# Changes to a minibinder against a YejG family protein

The target is a YejG family protein from Erwiniaceae.

Target sequence: MVNTLQHSVVHRLPQRYHWCTGPVGQIIEAQTLNGLNSDDDLIGLRLLSHNGESAWETMHMIESALAEIQLVCSVAEWEGEPCLFVHRDDECAATCRLKSFGVGIAEPFLSDRSA

Starting binder sequence: SKSEASAEIPYLNPYNENNIKLLLQAVEEGLASGWSREEIIEIFEEAIEEYREFAENDKVDDELKKIAKDAIKEYEEIIKRLQ

Predicted structure:
Amino acid sequence: MVNTLQHSVVHRLPQRYHWCTGPVGQIIEAQTLNGLNSDDDLIGLRLLSHNGESAWETMHMIESALAEIQLVCSVAEWEGEPCLFVHRDDECAATCRLKSFGVGIAEPFLSDRSA
Amino acid sequence: SKSEASAEIPYLNPYNENNIKLLLQAVEEGLASGWSREEIIEIFEEAIEEYREFAENDKVDDELKKIAKDAIKEYEEIIKRLQ
Repeated sequence: MVNTLQHSVVHRLPQRYHWCTGPVGQIIEAQTLNGLNSDDDLIGLRLLSHNGESAWETMHMIESALAEIQLVCSVAEWEGEPCLFVHRDDECAATCRLKSFGVGIAEPFLSDRSA
Repeated sequence: SKSEASAEIPYLNPYNENNIKLLLQAVEEGLASGWSREEIIEIFEEAIEEYREFAENDKVDDELKKIAKDAIKEYEEIIKRLQ
């Protein structure tokens, strides 16, 4: 099985995201005001277990693992780090697929109380 | 001829102590950030419902259904500890 993903940990990011039209093509942006409808209601996963080039390599392996079960997902840079974005409707499939490779899912309980 | 080697069986532990540990860490972070136990329980109950719906979907592979059912057990364990 895929031992290279075993013991990896991803952080499920607390925001929702969507694709936006940028100058060269589609770019990722966090949704503001939470709960507004968007056609691209995405969740983001960020690696906690890897950094730098290793994080990019690991995220692409995760992207491939999700593609094997026909999930539409993309790795994109968010705040300087590789993150994987997948539709919210596919969150359960993605997390279960990652758990089957031994990937841990860290849940965030971030507060907006800090300014 | 008989069944082949055991290499086909994954070593994933669906009710994994690592998963429970990660969920407990998330609970601690939530409490430290000002979330109440009741708010955390509601979030986990929503996750359980989503995993339940996923596990009942006929298009989902049986291995993924099993992992979803084990995830439900993991969330239920956390809720039990919060109550």

All structures and binding outcomes described here are computed predictions, not measurements.

## Design 1: A26->G

The starting binder is the first reference, the running best on which each change is made. Its A26, in helix 2, rests against target F109. With glycine there, the design outperforms the start in silico and becomes the reference. G26 only grazes target E107 and F109, and the binder shifts position, so losing the methyl group may let the helix settle more favorably.

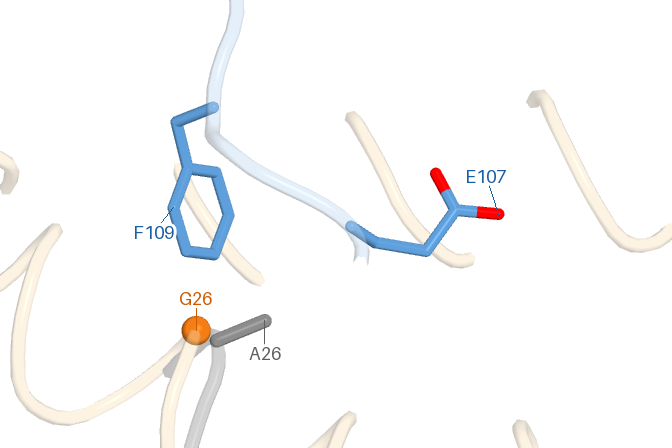
A26->G beside target E107 and F109, with the old side chain in gray, the new one in orange and target residues in blue. Here and below, any dashes link polar atoms that lie close in one sampled model; the description keeps to bonds found in a majority of the models.

## Design 2: L22->I

Binder L22, a turn earlier in helix 2, lies against target G104 and I105. Isoleucine is predicted to be deleterious, so leucine stays. I22 meets target V9, G104 and A106, while binder N19 gains a hydrogen bond to the backbone of target I105. These contacts do not explain the loss, though a beta-branched side chain may suit the helix less well.

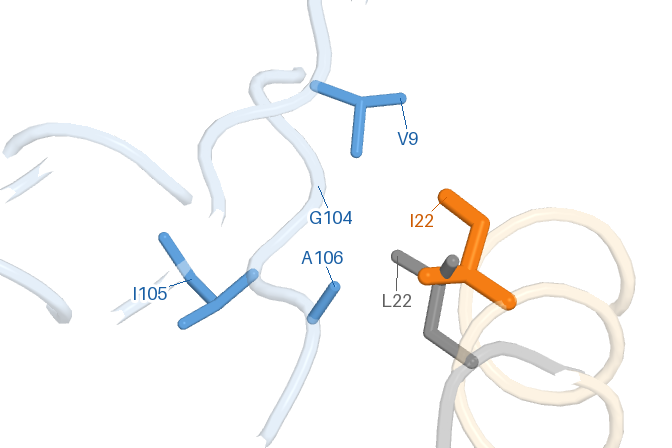
L22->I with target V9, G104, I105 and A106.

## Design 3: N16->D

N16, in binder helix 2, has no lasting contact with the target. The change to aspartate is predicted to be neutral and is not kept. D16 makes no steady contact either, which probably explains why the added charge matters little.

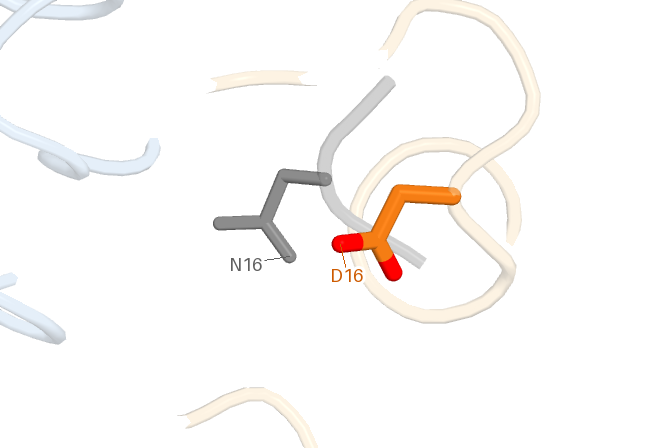
N16->D, with the old binder overlaid on the new pose and no target residue near enough to draw.

## Design 4: G30->T

Threonine replaces G30 of binder helix 2, which just brushes target F109. The design underperforms the reference by a wide margin in silico. T30 presses against target F109 and L110, but its branched bulk may hinder the helix's close approach to this loop.

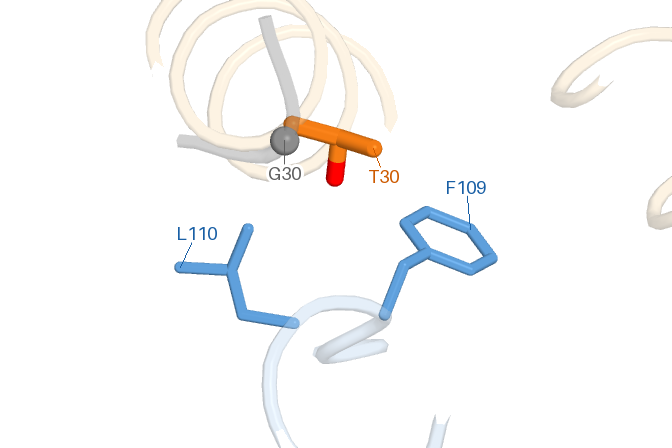
G30->T with target F109 and L110.

## Design 5: N19->L + E63->I + Y75->I

Binder N19 and E63 lightly touch target K99 and S100, respectively, and binder Y75 hydrogen-bonds to target E107. Making all three aliphatic is predicted to be strongly deleterious. The binder can no longer be placed reliably on the target. Losing the tyrosine hydroxyl that pairs with E107 is a plausible cause, but no change is isolated.

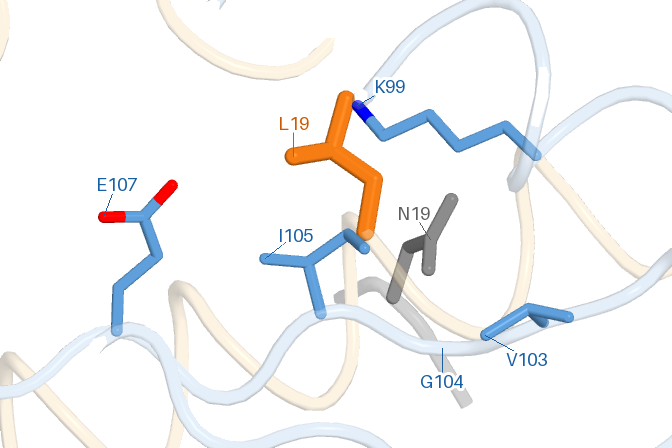
N19->L, overlaid on the earlier design's pose, with target K99, V103, G104, I105 and E107.

## Design 6: I40->P

I40, in binder helix 3, sits against the ring of target F109. The proline version badly underperforms in silico and yields no dependable bound arrangement. Proline lacks the amide hydrogen used in helical bonding, so it may distort this particular stretch of the F109 site.

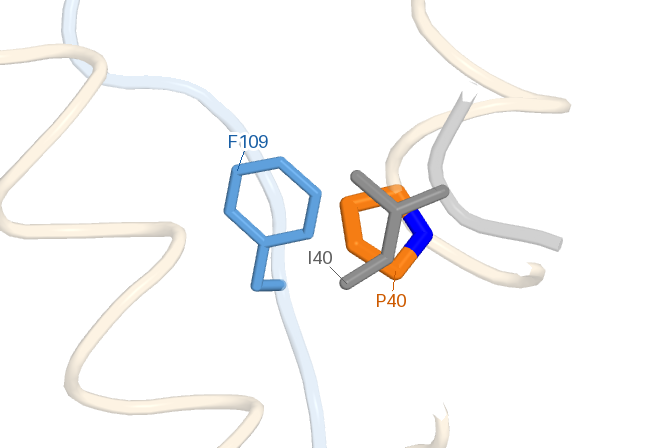
I40->P beside target F109.

## Design 7: L22->V + E50->Q + A68->K

Binder L22 contacts target G104 and I105. Binder E50 forms a salt bridge with target R88 while lying near the like-charged E91, and binder A68 grazes target C96. Together the changes are predicted to be highly deleterious, and the binding mode becomes uncertain. Valine repeats the beta-branching of L22->I, and lysine may be too long for position 68, but their effects cannot be separated.

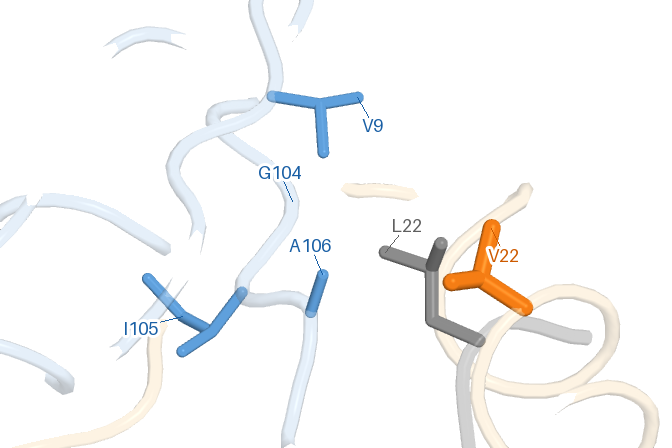
L22->V, overlaid on the earlier design's pose, with target V9, G104, I105 and A106.

## Design 8: S33->Y

At the end of binder helix 2, S33 makes glancing contact with target R113. With tyrosine, the design underperforms severely in silico. Y33 lies against target S111, and its backbone hydrogen-bonds to R113. The added contacts do not account for the result; the ring may be too large for this corner.

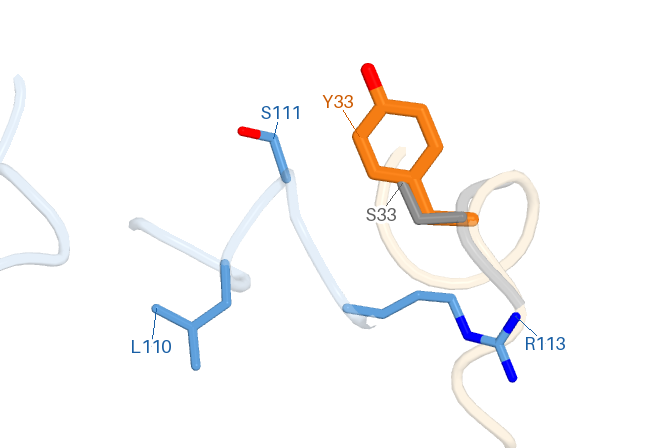
S33->Y with target L110, S111 and R113.

## Design 9: I43->R

I43, in binder helix 3, is another hydrophobic neighbor of target F109. Arginine is predicted to be beneficial, giving a new reference that carries A26->G + I43->R. R43 still lies against F109, but it is near the positive target R12, the binder moves, and binder E74 loses its salt bridge to target K99. The contacts offer no clear reason for the gain, which may come from the repositioning.

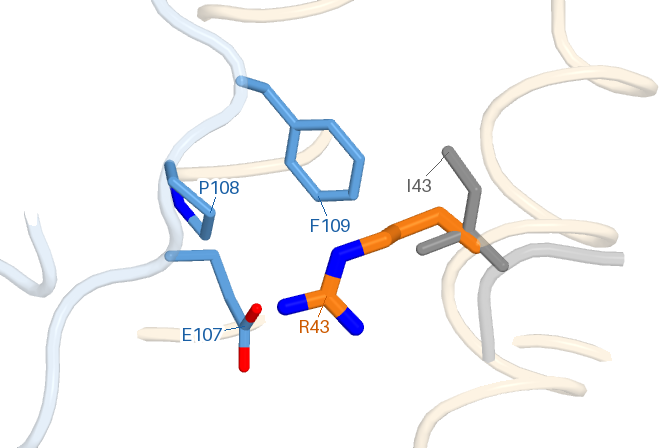
I43->R with target E107, P108 and F109.

## Design 10: N18->F + G26->S + A71->T

Binder N18 has no stable target contact, while G26 and A71 only skim target F109 and K99, respectively. This design outperforms the reference in silico, and all three changes carry forward.

F18 now covers target H7, V9 and G104. S26 fits against target E107 and F109 and hydrogen-bonds to the E107 backbone. T71 hydrogen-bonds to target K99, whose salt bridge with binder E74 returns. The ring probably buries exposed surface while the two small hydroxyl side chains find polar partners without crowding, though no single change can take the credit.

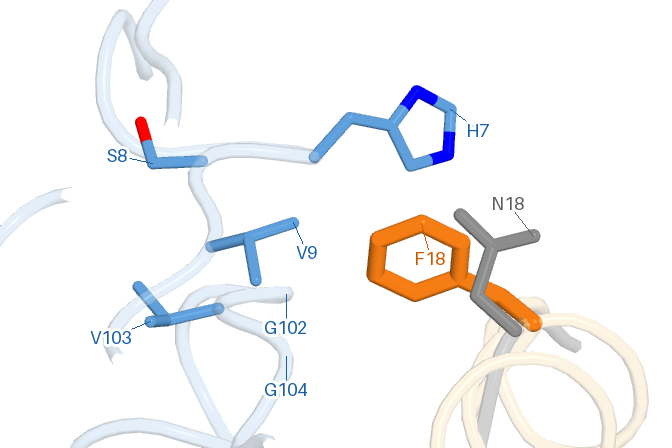
N18->F with target H7, S8, V9, G102, V103 and G104.

## Design 11: S33->A

In the new reference, binder S33 has no persistent target contact. Alanine is predicted to be neutral, and serine stays. A33 only brushes target L110. Taken with S33->Y, this suggests that small size matters more here than the hydroxyl.

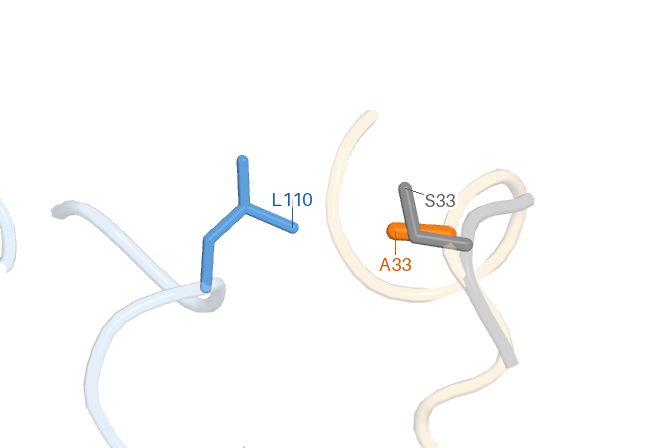
S33->A beside target L110.

## Design 12: E29->D + R43->P + F44->D

Binder E29 rests on target L110, R43 on target F109, and F44 on target E107 and F109. The design roughly matches the reference in silico and is not adopted. None of the new residues keeps a steady target contact, so the tolerance is hard to explain, especially with a proline in helix 3. The rest of the interface may compensate.

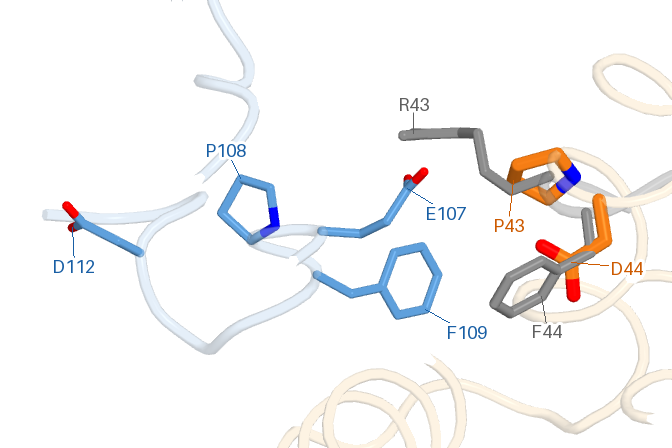
R43->P + F44->D with target E107, P108, F109 and D112.

## Design 13: Y15->L + R43->K + E63->P

Binder loop residue Y15 has no regular target partner, R43 leans on target F109, and E63 grazes target S100. The combination is predicted to be neutral, leaving the reference unchanged. K43 preserves the F109 contact, probably through its similarly long aliphatic stem, while L15 and P63 make no lasting target contact.

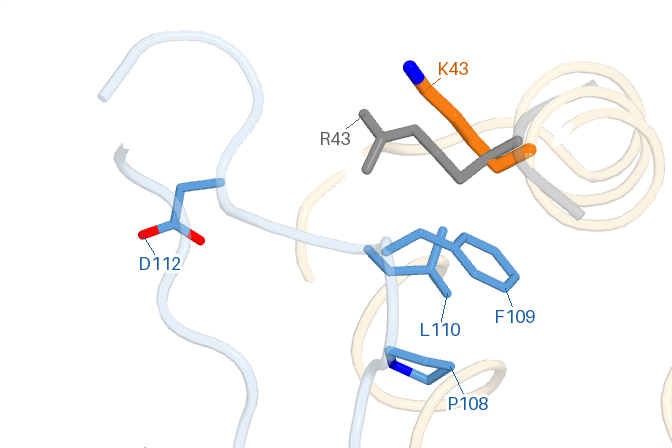
R43->K with target P108, F109, L110 and D112.

## Design 14: Y15->F + Y51->L + E74->R

Binder Y15 lacks a steady target contact, but Y51 lies across target C92 and C96 and hydrogen-bonds to T95, and binder E74 pairs with target K99. In silico, this design greatly underperforms the reference. L51 retains only the C92 contact, R74 disengages, and F15 meets K99. Both the lost tyrosine and the charge reversal beside a lysine could loosen the predicted hold on the target helix, in unknown proportions.

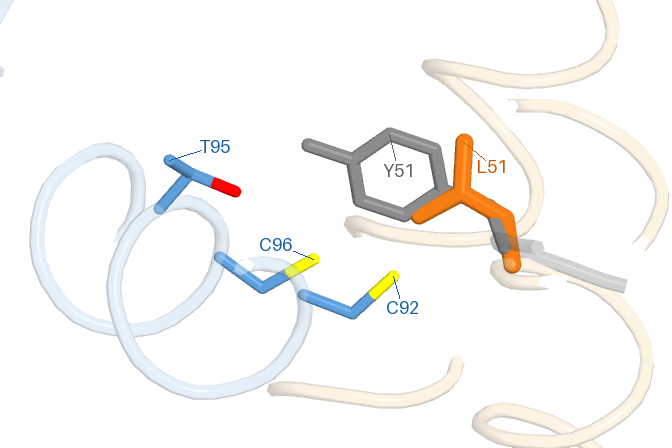
Y51->L with target C92, T95 and C96.

## Design 15: R43->Y

Tyrosine replaces binder R43, which contacts target F109. The predicted effect is neutral, and arginine stays. Y43 spreads over target E107, P108 and F109 and hydrogen-bonds to E107. Meanwhile, target R113 loses its packing with binder W35 and its salt bridge with binder E39, so gains and losses may cancel.

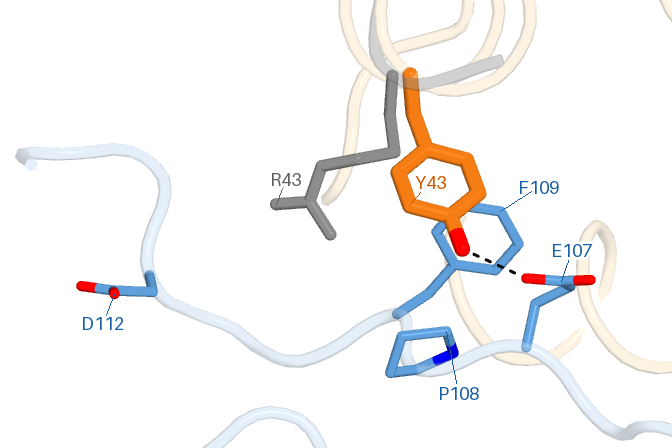
R43->Y with target E107, P108, F109 and D112.

## Design 16: E39->Q + I40->E + R43->K

In binder helix 3, E39 forms a salt bridge with target R113, while I40 and R43 both touch target F109. The design performs on a par with the reference in silico and is not kept.

Q39 and E40 have no steady target contact, and K43 reaches target F109, L110 and R113 as the binder shifts. Binder W35 trades F109 for L110, and binder A47 picks up F109. Binder S26 loses its hydrogen bond to the target E107 backbone, and binder E29 leaves L110 to sit near the like-charged E107. This target loop seems to accept more than one packing arrangement.

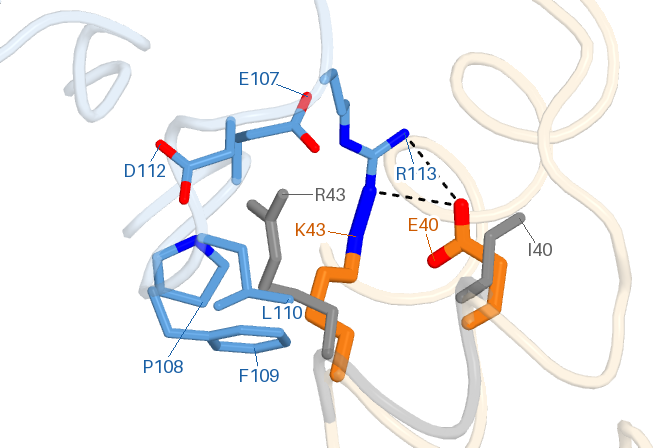
R43->K + I40->E with target E107, P108, F109, L110, D112 and R113.

## Design 17: N13->Y + I40->F + A68->V

Binder loop residue N13 has no consistent target contact, I40 adjoins target F109, and A68 lightly touches target C96. The set is predicted to be strongly deleterious. Y13 reaches target Q6 and H7 and hydrogen-bonds to the G102 backbone, and V68 still just grazes C96. However, F109 loses contact with binder positions 40 and 43, and binder L64 leaves target R97. Extra bulk at 40 or 68 may disturb the packing, although Y13 could also contribute.

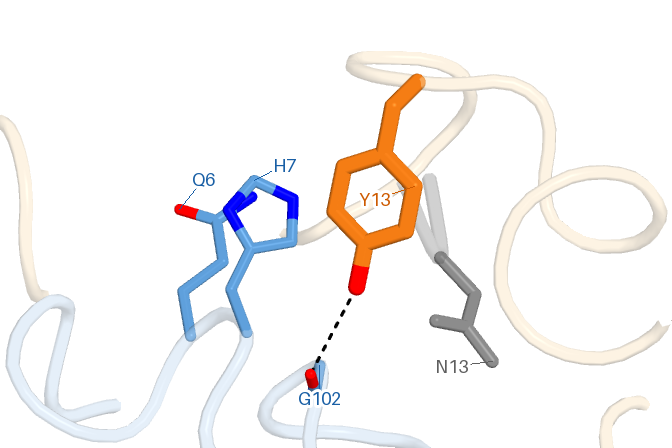
N13->Y with target Q6, H7 and G102, the old binder overlaid on the new pose.

## Design 18: A5->I

A5, in binder helix 1, makes no sustained target contact. Isoleucine is predicted to be neutral and is not retained. I5 likewise finds no partner, consistent with a position outside the interface.

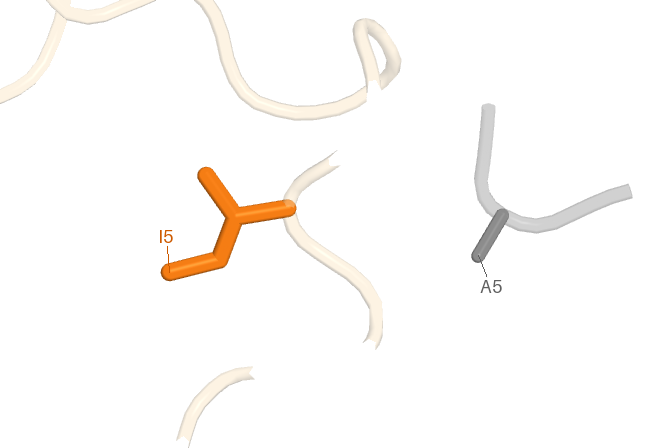
A5->I, with the old binder overlaid on the new pose and no target residue within drawing range.

## Design 19: N13->Y + E29->D + A68->Y

Binder N13 has no steady target partner, E29 lies against target L110, and A68 skims target C96. The design underperforms heavily in silico, with no reliable placement on the target. E29->D is tolerated in design 12, which casts suspicion on the two tyrosines. A ring at 68 may crowd the target helix, but N13->Y is never tested alone and cannot be excluded.

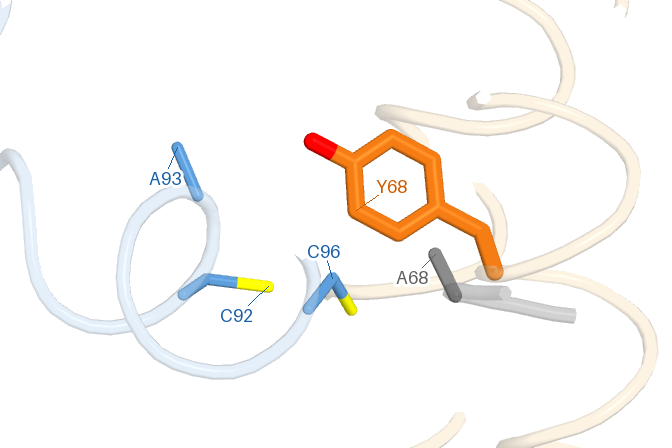
A68->Y with target C92, A93 and C96.

## Final design: N18->F + A26->S + I43->R + A71->T

Design 10 is the best overall. It far outperforms the starting binder in silico, and its interface is predicted with confidence.

Final binder sequence: SKSEASAEIPYLNPYNEFNIKLLLQSVEEGLASGWSREEIIERFEEAIEEYREFAENDKVDDELKKIAKDTIKEYEEIIKRLQ

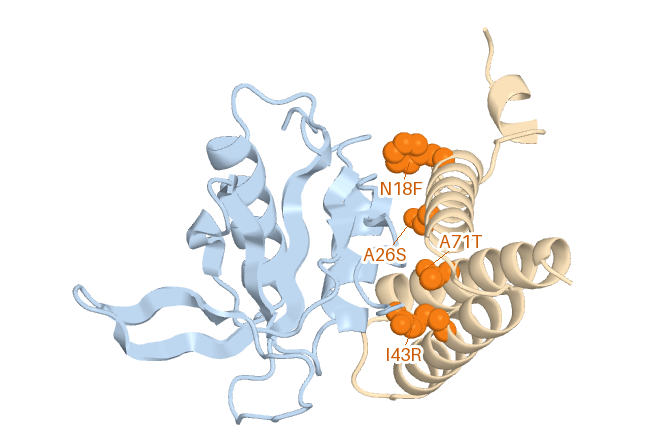
The whole final complex, with the target in pale blue, the binder in pale orange and side chains that differ from the start as orange spheres.

## What this target wants from a binder

Along the target helix from C92 to S100, the predictions favor hydrophobic packing from binder Y51, F54, L64 and I67, supported by polar pairs. Y51 hydrogen-bonds to target T95, and binder T71 and E74 engage target K99. Over target V9 and G104, they favor leucine rather than isoleucine at binder position 22, alongside an aromatic ring at 18. The support for F18, S26 and T71 comes only from their joint introduction.

At the target loop from E107 to R113, the favored design places a small residue at binder position 26 and keeps glycine at 30. Binder Y75 hydrogen-bonds to target E107, and binder W35 both packs with target F109 and bonds to its backbone. Arginine is preferred to isoleucine at 43, yet this side is forgiving: tyrosine does about as well, and some combinations give up contacts at 39, 40, 43 or 44 at little predicted cost.

The predictions argue against added bulk at binder positions 30 and 33, beta-branching at 22 and proline at 40. Larger residues at 68, tyrosine at 13 and replacements of Y51, E74 or Y75 also look risky, although each is seen only alongside other changes. Overall, they favor a close, uncrowded fit over simply adding contacts.